Mutations in an antibody Fv designed against a Chroococcidiopsis transposase

The target was a transposase from Chroococcidiopsis, or possibly one domain of it.

Target sequence: MFIRIKQVKGNSYFYLMESQGVEGKPHPVPKTIAYLGNQKAAISRLKASDYPAKDKLLSQVRAATPSVGKNQGKRGRPKQNPPA

Starting Fv, with the heavy (H:) and light (L:) chains each numbered sequentially: VH: EVQLQESGPSLVKPSQTLSLTCSVTGDILGIYYWSWIRKFPGNKLEYMGYIDLEGDTYYHPSLKSRISITRDTSKNQYYLQLNSVTTEDTATYYCASGLLDVWGAGTTVTVSS VL: DIVLTQSPATLSVTPGDSVSLSCRASQSVSNNLHWYQQKSHESPRLLIKYASTLHSGIPSRFSGSGSGTDFTLSINSVETEDFGMYFCQQSWSLPYTFGGGTKLEIK

Predicted structure:
């Protein structure tokens, strides 16, 4: 498991990823297994989870470069859907 | 604390289309996949496919010509459509969320004349 | 498709016995192997995820081990509510597949 970050309009959004086998391909490919939201939401969701190696995943989310967007000041609940 | 409930007909005639609804309530935060699974008489489980949070689908190759999974995000409902059914499609149908960690109660569908 | 072969097909035990259920994959699934319990007239219940991680709310008498192709579900001191069907499921590669199940029944 590992973290992928998608930048949309200067905001960072976090995805939980896992490598999975694909028929006819020589190597596993990344597959999204959860959408974690912005940095604050991702930390909260990972802390509440029982994912294997969650401490490693938390470190990856916390080490992400601070966003230049408005996510740093937000106090709301995490969004359920990823940005388009 | 997410809850799923399947609904639809319990009896479908051969050659007709089976249509089921998965109604979702509770906390769906972080859930990325919505899957359909069926259990045949004799306890064989088959993963049928999913629709993801972005609207992309996956279908089991053996069903690909007959299956459709769709959603209405405003209603938190997920739909299974299986065309041209035969008696071999008689099964209990489940919807499940995420990495198949939460399952609906299941609905038994019999395909018979 | 990855075939999962569960053995034994039926396991007859007395409450208090400790048991192990086997799941073998036709190719490596890394640790992407999960265990479910299904009792009569119920939906499947996730017990163990990623080979060895106990799912939240599952009693500690359940444990899982293995990686690659050979996996084991262990129940330490079986309780009367444990009788039912047990399935393994792989999420390494689509289509995801299930084993044929092991029936745990009272002796």
């Amino acid at each position: 498991m590992f973290i992928r970050i998608k930048q949309v309009k200067g905001n960072s959004y976090f995805y939980l990823m896992e490598s999975q086998g694909v028929e006819g391909k020589p190597h596993p490919v990344p597959k999204t297994i959860a959408y974690l939201g912005n940095q604050k939401a991702a930390i909260s969701r990972l802390k509440a989870s029982d994912y294997p190696a969650k401490d490693k995943l938390l470190s990856q989310v916390r080490a992400a470069t601070p966003s230049v967007g408005k996510n740093q000041g937000k106090r709301g609940r995490p969004k359920q859907n990823p940005p388009a | 604390e997410v809850q799923l409930q399947e609904s639809g007909p319990s009896l479908v005639k051969p050659s007709q289309t089976l249509s089921l609804t998965c109604s979702v309530t509770g906390d769906i935060l972080g859930i990325y996949y919505w899957s359909w699974i069926r259990k045949f008489p004799g306890n064989k489980l088959e993963y049928m496919g999913y629709i993801d949070l972005e609207g992309d689908t996956y279908y089991h190759p053996s069903l690909k010509s007959r299956i459709s999974i769709t959603r209405d995000t405003s209603k938190n409902q997920y739909y299974l459509q299986l065309n041209s059914v035969t008696t071999e499609d008689t099964a209990t149908y489940y919807c499940a969320s995420g990495l198949l960690d939460v399952w609906g109660a299941g609905t038994t569908v019999t395909v018979s004349s | 498709d990855i075939v999962l072969t569960q053995s034994p097909a039926t396991l007859s035990v007395t409450p208090g016995d400790s048991v192990s259920l086997s799941c073998r994959a036709s190719q490596s699934v890394s640790n992407n192997l999960h265990w479910y319990q299904q009792k009569s007239h119920e939906s499947p219940r996730l017990l163990i995820k990623y080979a060895s991680t106990l799912h939240s709310g599952i009693p500690s008498r359940f444990s899982g081990s293995g990686s690659g192709t050979d996996f084991t579900l262990s129940i330490n001191s079986v309780e009367t509510e444990d009788f039912g069907m047990y399935f393994c499921q792989q999420s390494w590669s689509l289509p995801y597949t299930f084993g044929g199940g092991t029936k745990l029944e009272i002796k």

All structures and outcomes below were computed, and none was measured by experiment.

The first variant carried H:E54M in CDR-H2, where the glutamate only grazed target Tyr15 and Pro82. The substitution was predicted to reduce affinity sharply. The Fv could no longer be placed reliably on the target, a change that such faint contacts did not explain.

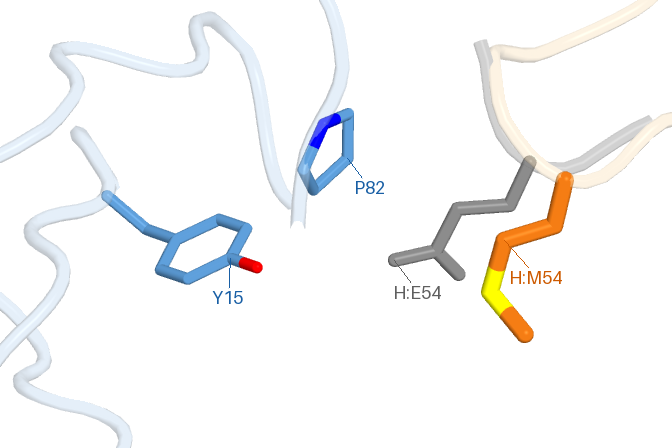
H:E54M laid onto the parent pose near target Tyr15 and Pro82, with the old side chain gray, the new one orange and target residues blue. Throughout, dashed lines are the polar contacts of just the one model drawn; the text goes by what most predictions agree on, which may be fewer bonds.

H:Y32F removed the hydroxyl from a CDR-H1 tyrosine that lay against target Thr32, Ala34 and Tyr35. With this mutation, recognition was expected to deteriorate greatly. No dependable binding mode emerged. Since phenylalanine keeps the ring, the hydroxyl probably mattered, although it had shown no hydrogen bond to the target.

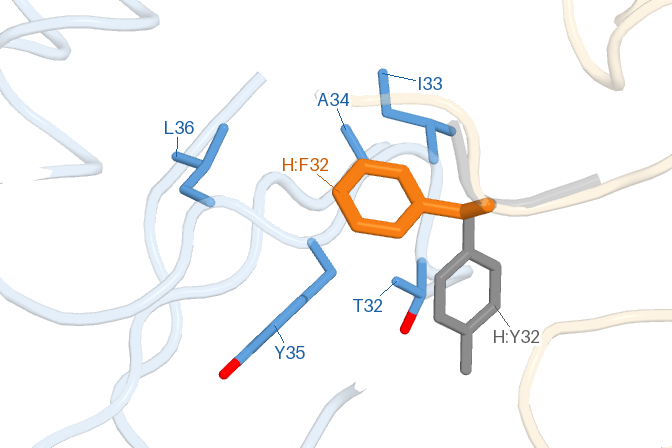
H:Y32F laid onto the parent pose beside target residues Thr32 to Leu36.

In CDR-L1, L:N32H replaced an asparagine that hydrogen-bonded to target Glu18. The prediction classed it as affinity-enhancing, and it became the parent sequence for the variants that followed. The histidine rested against Glu18, perhaps benefiting from the broader surface of its ring. Elsewhere, H:Gly30 gained a backbone hydrogen bond with target Tyr35 and L:Trp92 reached target Ser19, while hydrogen bonds from H:Tyr33 to target Lys31 and from L:Ser91 to target Gln20 were lost.

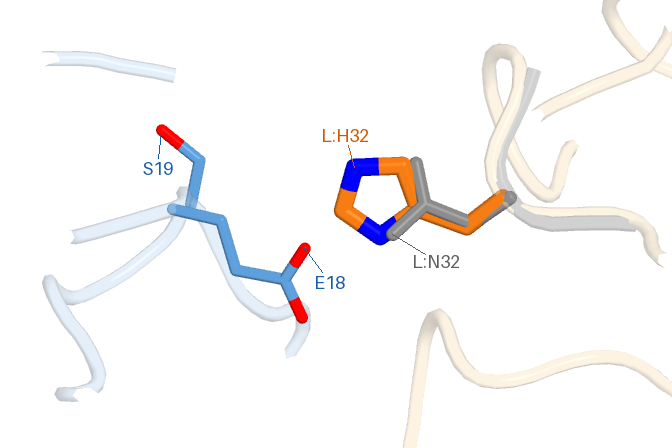
L:N32H with target Glu18 and Ser19.

H:Y50D changed a CDR-H2 tyrosine that had no consistent target contact in this parent. Modelled affinity sank far below that of the parent sequence. The aspartate formed a salt bridge with target Lys31, but L:His55 and L:Ser56 lost their hydrogen bonds to target Asp50, and L:Asp1 approached the like-charged target Glu23. Removing the large ring may have disturbed how the two chains sat on the target.

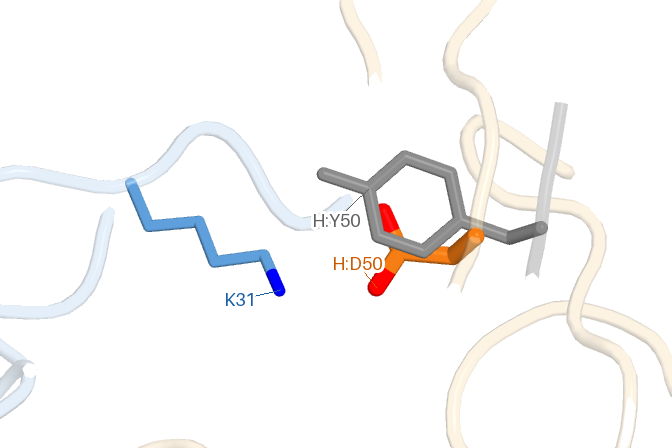
H:Y50D with target Lys31.

H:G30K put lysine in place of the CDR-H1 glycine whose backbone paired with that of target Tyr35. The substitution greatly reduced predicted affinity. The lysine found no lasting partner, the pairing disappeared, and H:Tyr33 let go of target Thr32. The loop may have needed a conformation that glycine adopts more easily than larger residues.

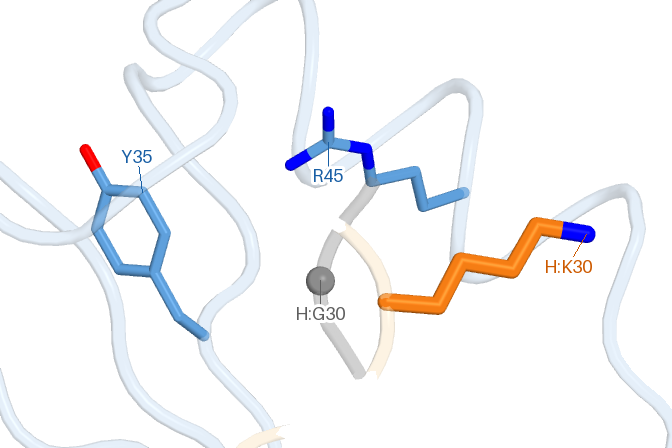
H:G30K with target Tyr35 and Arg45.

L:Y96N shortened a CDR-L3 side chain that was then hydrogen-bonded to target Lys31. Recognition was predicted to deteriorate severely, and the modelled complex was too uncertain to interpret. Asparagine can form hydrogen bonds too, but it probably lacked the reach and bulk of tyrosine.

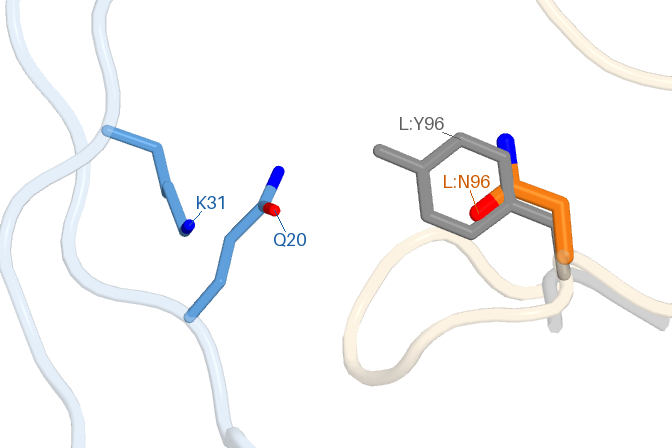
L:Y96N with target Gln20 and Lys31.

The next variant was H:Y33A + L:T53V + L:L54Y. In CDR-H1, H:Tyr33 had lain against target Lys31 and Thr32 and hydrogen-bonded to the latter's backbone. Both CDR-L2 residues had only brushed target Asp50, with L:Thr53 also skimming Pro52. The combination was computed to be affinity-lowering. H:Ala33 made no stable contact, L:Val53 leaned on Asp50, and L:Tyr54 remained marginal. Losing the H:Tyr33 ring, along with the hydrogen bonds from L:His55 and L:Ser56 to Asp50, plausibly outweighed gains such as a salt bridge between H:Glu54 and target Lys6, but no single mutation could be blamed.

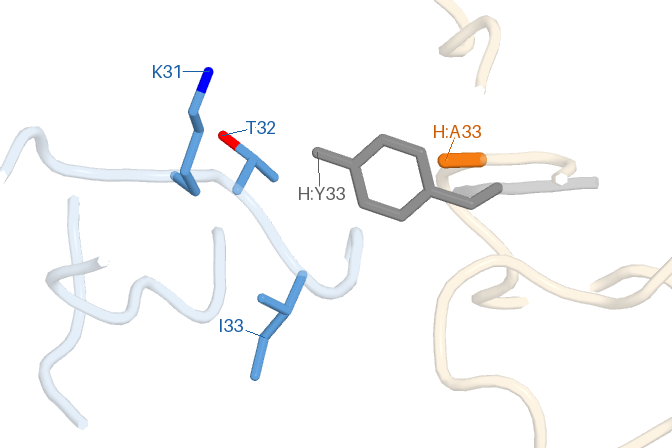
H:Y33A with target Lys31, Thr32 and Ile33.

H:L29T + H:Y32P + H:L53I altered CDR-H1 and CDR-H2 together. H:Leu29 had touched target Gln80, H:Tyr32 target Thr32 and Ala34, and H:Leu53 target Tyr35, Asn81 and Pro82. Predicted affinity fell well below the parent's, by a large margin. No trustworthy complex was obtained. Proline may have distorted CDR-H1 as well as removing its tyrosine, though its effect was not isolated.

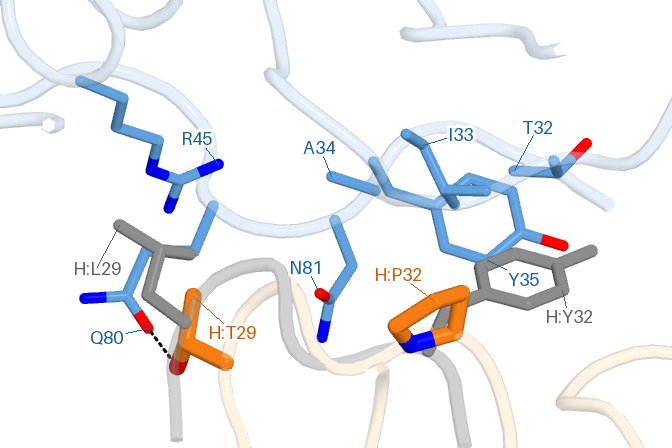
H:L29T + H:Y32P with target residues including Thr32, Ala34, Arg45 and Gln80.

H:L53A trimmed the CDR-H2 leucine that sat among target Tyr35, Asn81 and Pro82. The substitution was predicted to reduce affinity. Of those partners alanine kept only Pro82, and the Fv shifted, separating H:Tyr33 from target Thr32. The leucine's nonpolar bulk probably helped seat the heavy chain.

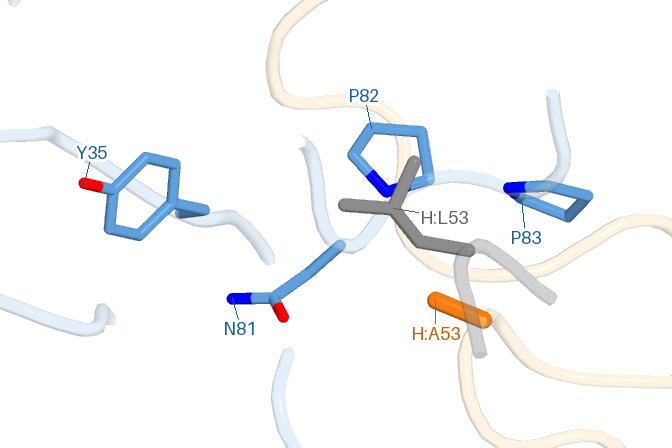
H:L53A with target Tyr35, Asn81, Pro82 and Pro83.

H:L29I + H:G30L + L:L94S replaced the leucine against target Gln80, the glycine paired with target Tyr35, and a CDR-L3 leucine that just reached target Gln20. With these mutations, recognition was expected to worsen greatly. The Fv's position could not be established. The result fitted a need for glycine at H:30, but either of the other mutations could have contributed.

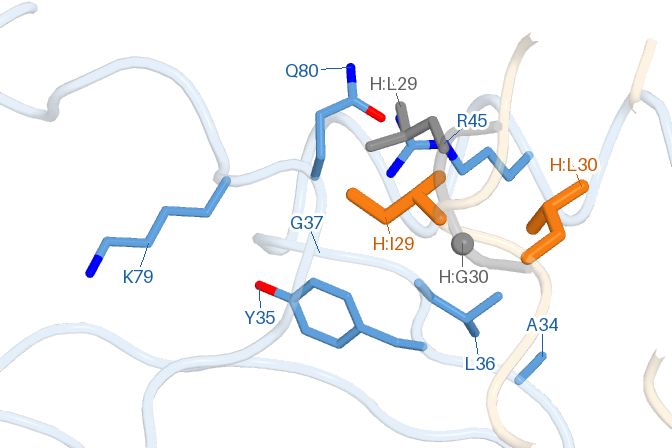
H:L29I + H:G30L with target residues including Tyr35, Arg45 and Gln80.

H:L29E introduced a negative charge where the CDR-H1 leucine met target Gln80. It was classed as strongly affinity-lowering in the prediction. No credible docked structure resulted, even with the positively charged target Arg45 and Lys79 nearby. Glutamate may have been unable to supply nonpolar packing that supported the loop.

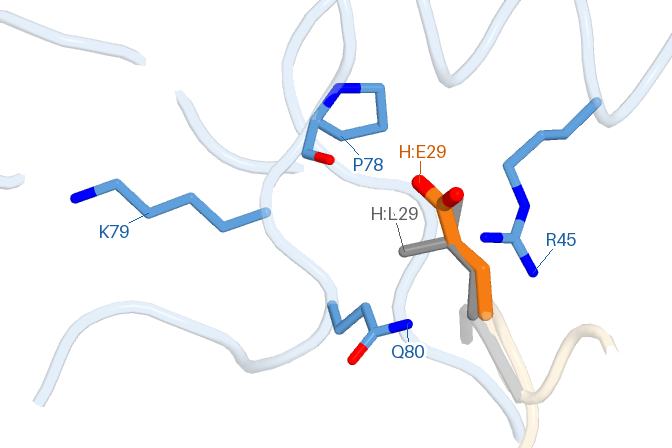
H:L29E laid onto the parent pose near target Arg45, Pro78, Lys79 and Gln80.

L:K49F replaced a framework lysine that lay against target Asp50 and formed a salt bridge with it. Modelled affinity stayed about level with the parent sequence, and the mutation was not kept. Phenylalanine spread across target Asp50, Tyr51 and Pro52, while L:Tyr50 traded its hydrogen bond to target Glu18 for packing. The wider contact apparently made up for the lost charge pair.

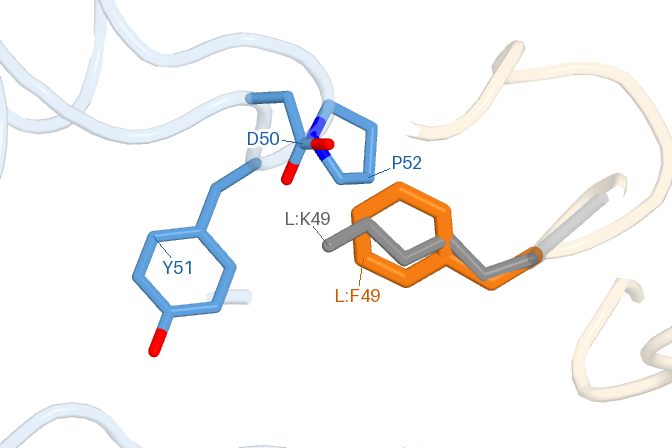
L:K49F with target Asp50, Tyr51 and Pro52.

L:T53F enlarged the CDR-L2 threonine that lightly touched target Asp50 and Pro52. The substitution was predicted to enhance affinity and joined L:N32H in the parent sequence. The ring settled against Pro52 with no other contacts changing. Aromatic rings pack well on proline, which likely accounted for the gain.

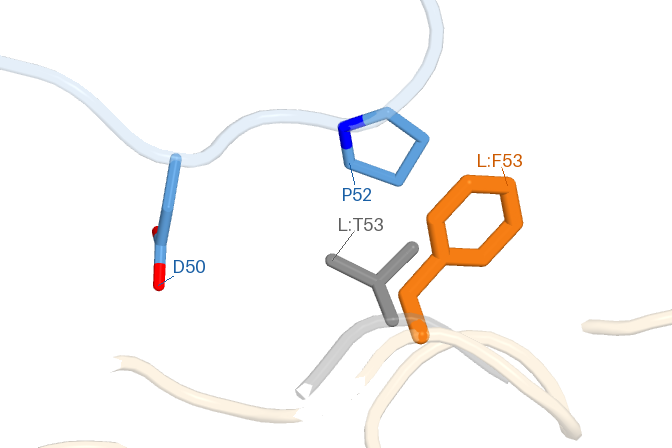
L:T53F with target Asp50 and Pro52.

H:I28K + H:I31Y + L:S30R changed CDR-H1 and CDR-L1. H:Ile28 had rested on target Gln80, and the other two residues had no regular target contact. Recognition was predicted to improve, and all three mutations were carried forward. H:Tyr31 packed against target Tyr35, Arg45 and Pro83 and took over the backbone pairing with Tyr35 from H:Gly30. The Fv shifted, so that H:Tyr32 hydrogen-bonded to target Arg45, H:Tyr50 to target Lys31, and H:Tyr33 touched target Ile33. Neither H:Lys28 nor L:Arg30 engaged the target consistently, but the mutations were not tried separately, so their shares of the gain remained unknown.

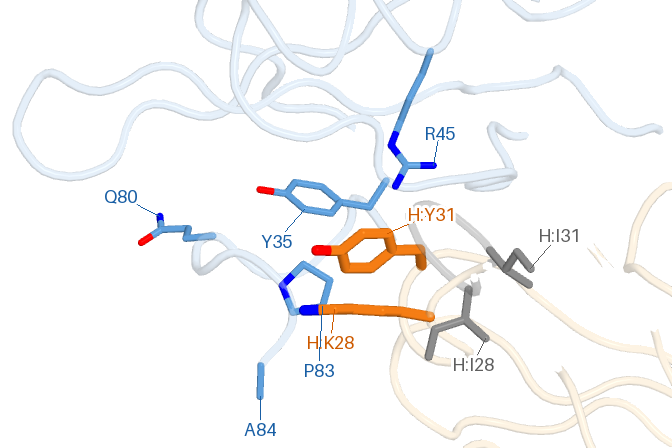
H:I28K + H:I31Y with target Tyr35, Arg45, Gln80, Pro83 and Ala84.

L:K49Y changed the framework lysine, which now hydrogen-bonded to the backbone of target Asp50 in addition to its packing and salt bridge. Expected affinity dropped below that of the parent sequence. Tyrosine kept the backbone bond and covered target Asp50, Tyr51 and Pro52, but the salt bridge went, as did hydrogen bonds from L:His32 to target Glu18 and from L:His55 to Asp50. Because phenylalanine had been tolerated here, the cost may have come from the added hydroxyl or from the changed parent.

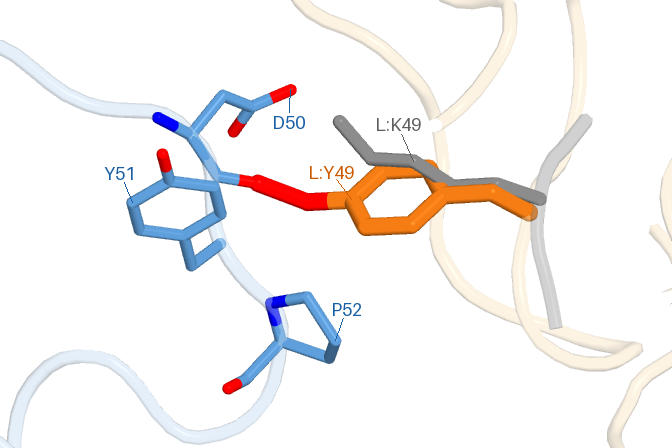
L:K49Y with target Asp50, Tyr51 and Pro52.

The best design overall carried H:I28K + H:I31Y + L:S30R + L:N32H + L:T53F. It was predicted to bind far better than the starting Fv, with a confidently modelled interface.

Final Fv: VH: EVQLQESGPSLVKPSQTLSLTCSVTGDKLGYYYWSWIRKFPGNKLEYMGYIDLEGDTYYHPSLKSRISITRDTSKNQYYLQLNSVTTEDTATYYCASGLLDVWGAGTTVTVSS VL: DIVLTQSPATLSVTPGDSVSLSCRASQSVRNHLHWYQQKSHESPRLLIKYASFLHSGIPSRFSGSGSGTDFTLSINSVETEDFGMYFCQQSWSLPYTFGGGTKLEIK

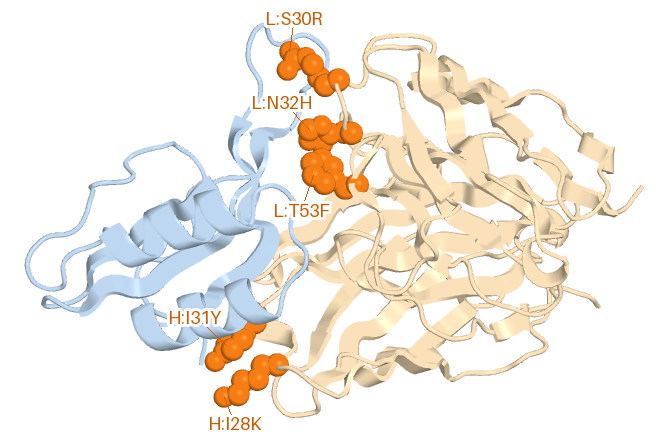
The final complex, with the target pale blue, the Fv pale orange and the mutated side chains as orange spheres.

The predictions favored an interface rich in aromatic residues. On the heavy chain, they favored tyrosines at H:31, H:32, H:33 and H:50 and leucines at H:53 and H:99 along target Lys31 to Tyr35, with backbone pairing to Tyr35 and a salt bridge from H:Asp27 to target Arg45. On the light chain, they favored histidine at L:32 against target Glu18 and phenylalanine at L:53 on target Pro52, with L:Tyr50 touching both. Polar contacts from L:Lys49, L:His55 and L:Ser56 held target Asp50, while L:Trp92 and L:Tyr96 covered the region around target Gln20. Several of these positions, including H:27, H:99 and L:92, were never varied, so their roles rested on modelled contacts alone.

The predictions disfavored replacing H:Gly30, putting an acid at H:29 or H:50, removing the H:Tyr32 hydroxyl, shrinking H:Leu53 or L:Tyr96, and placing methionine at H:54 or tyrosine at L:49. Sparse contact with the target did not by itself make a position safe to change.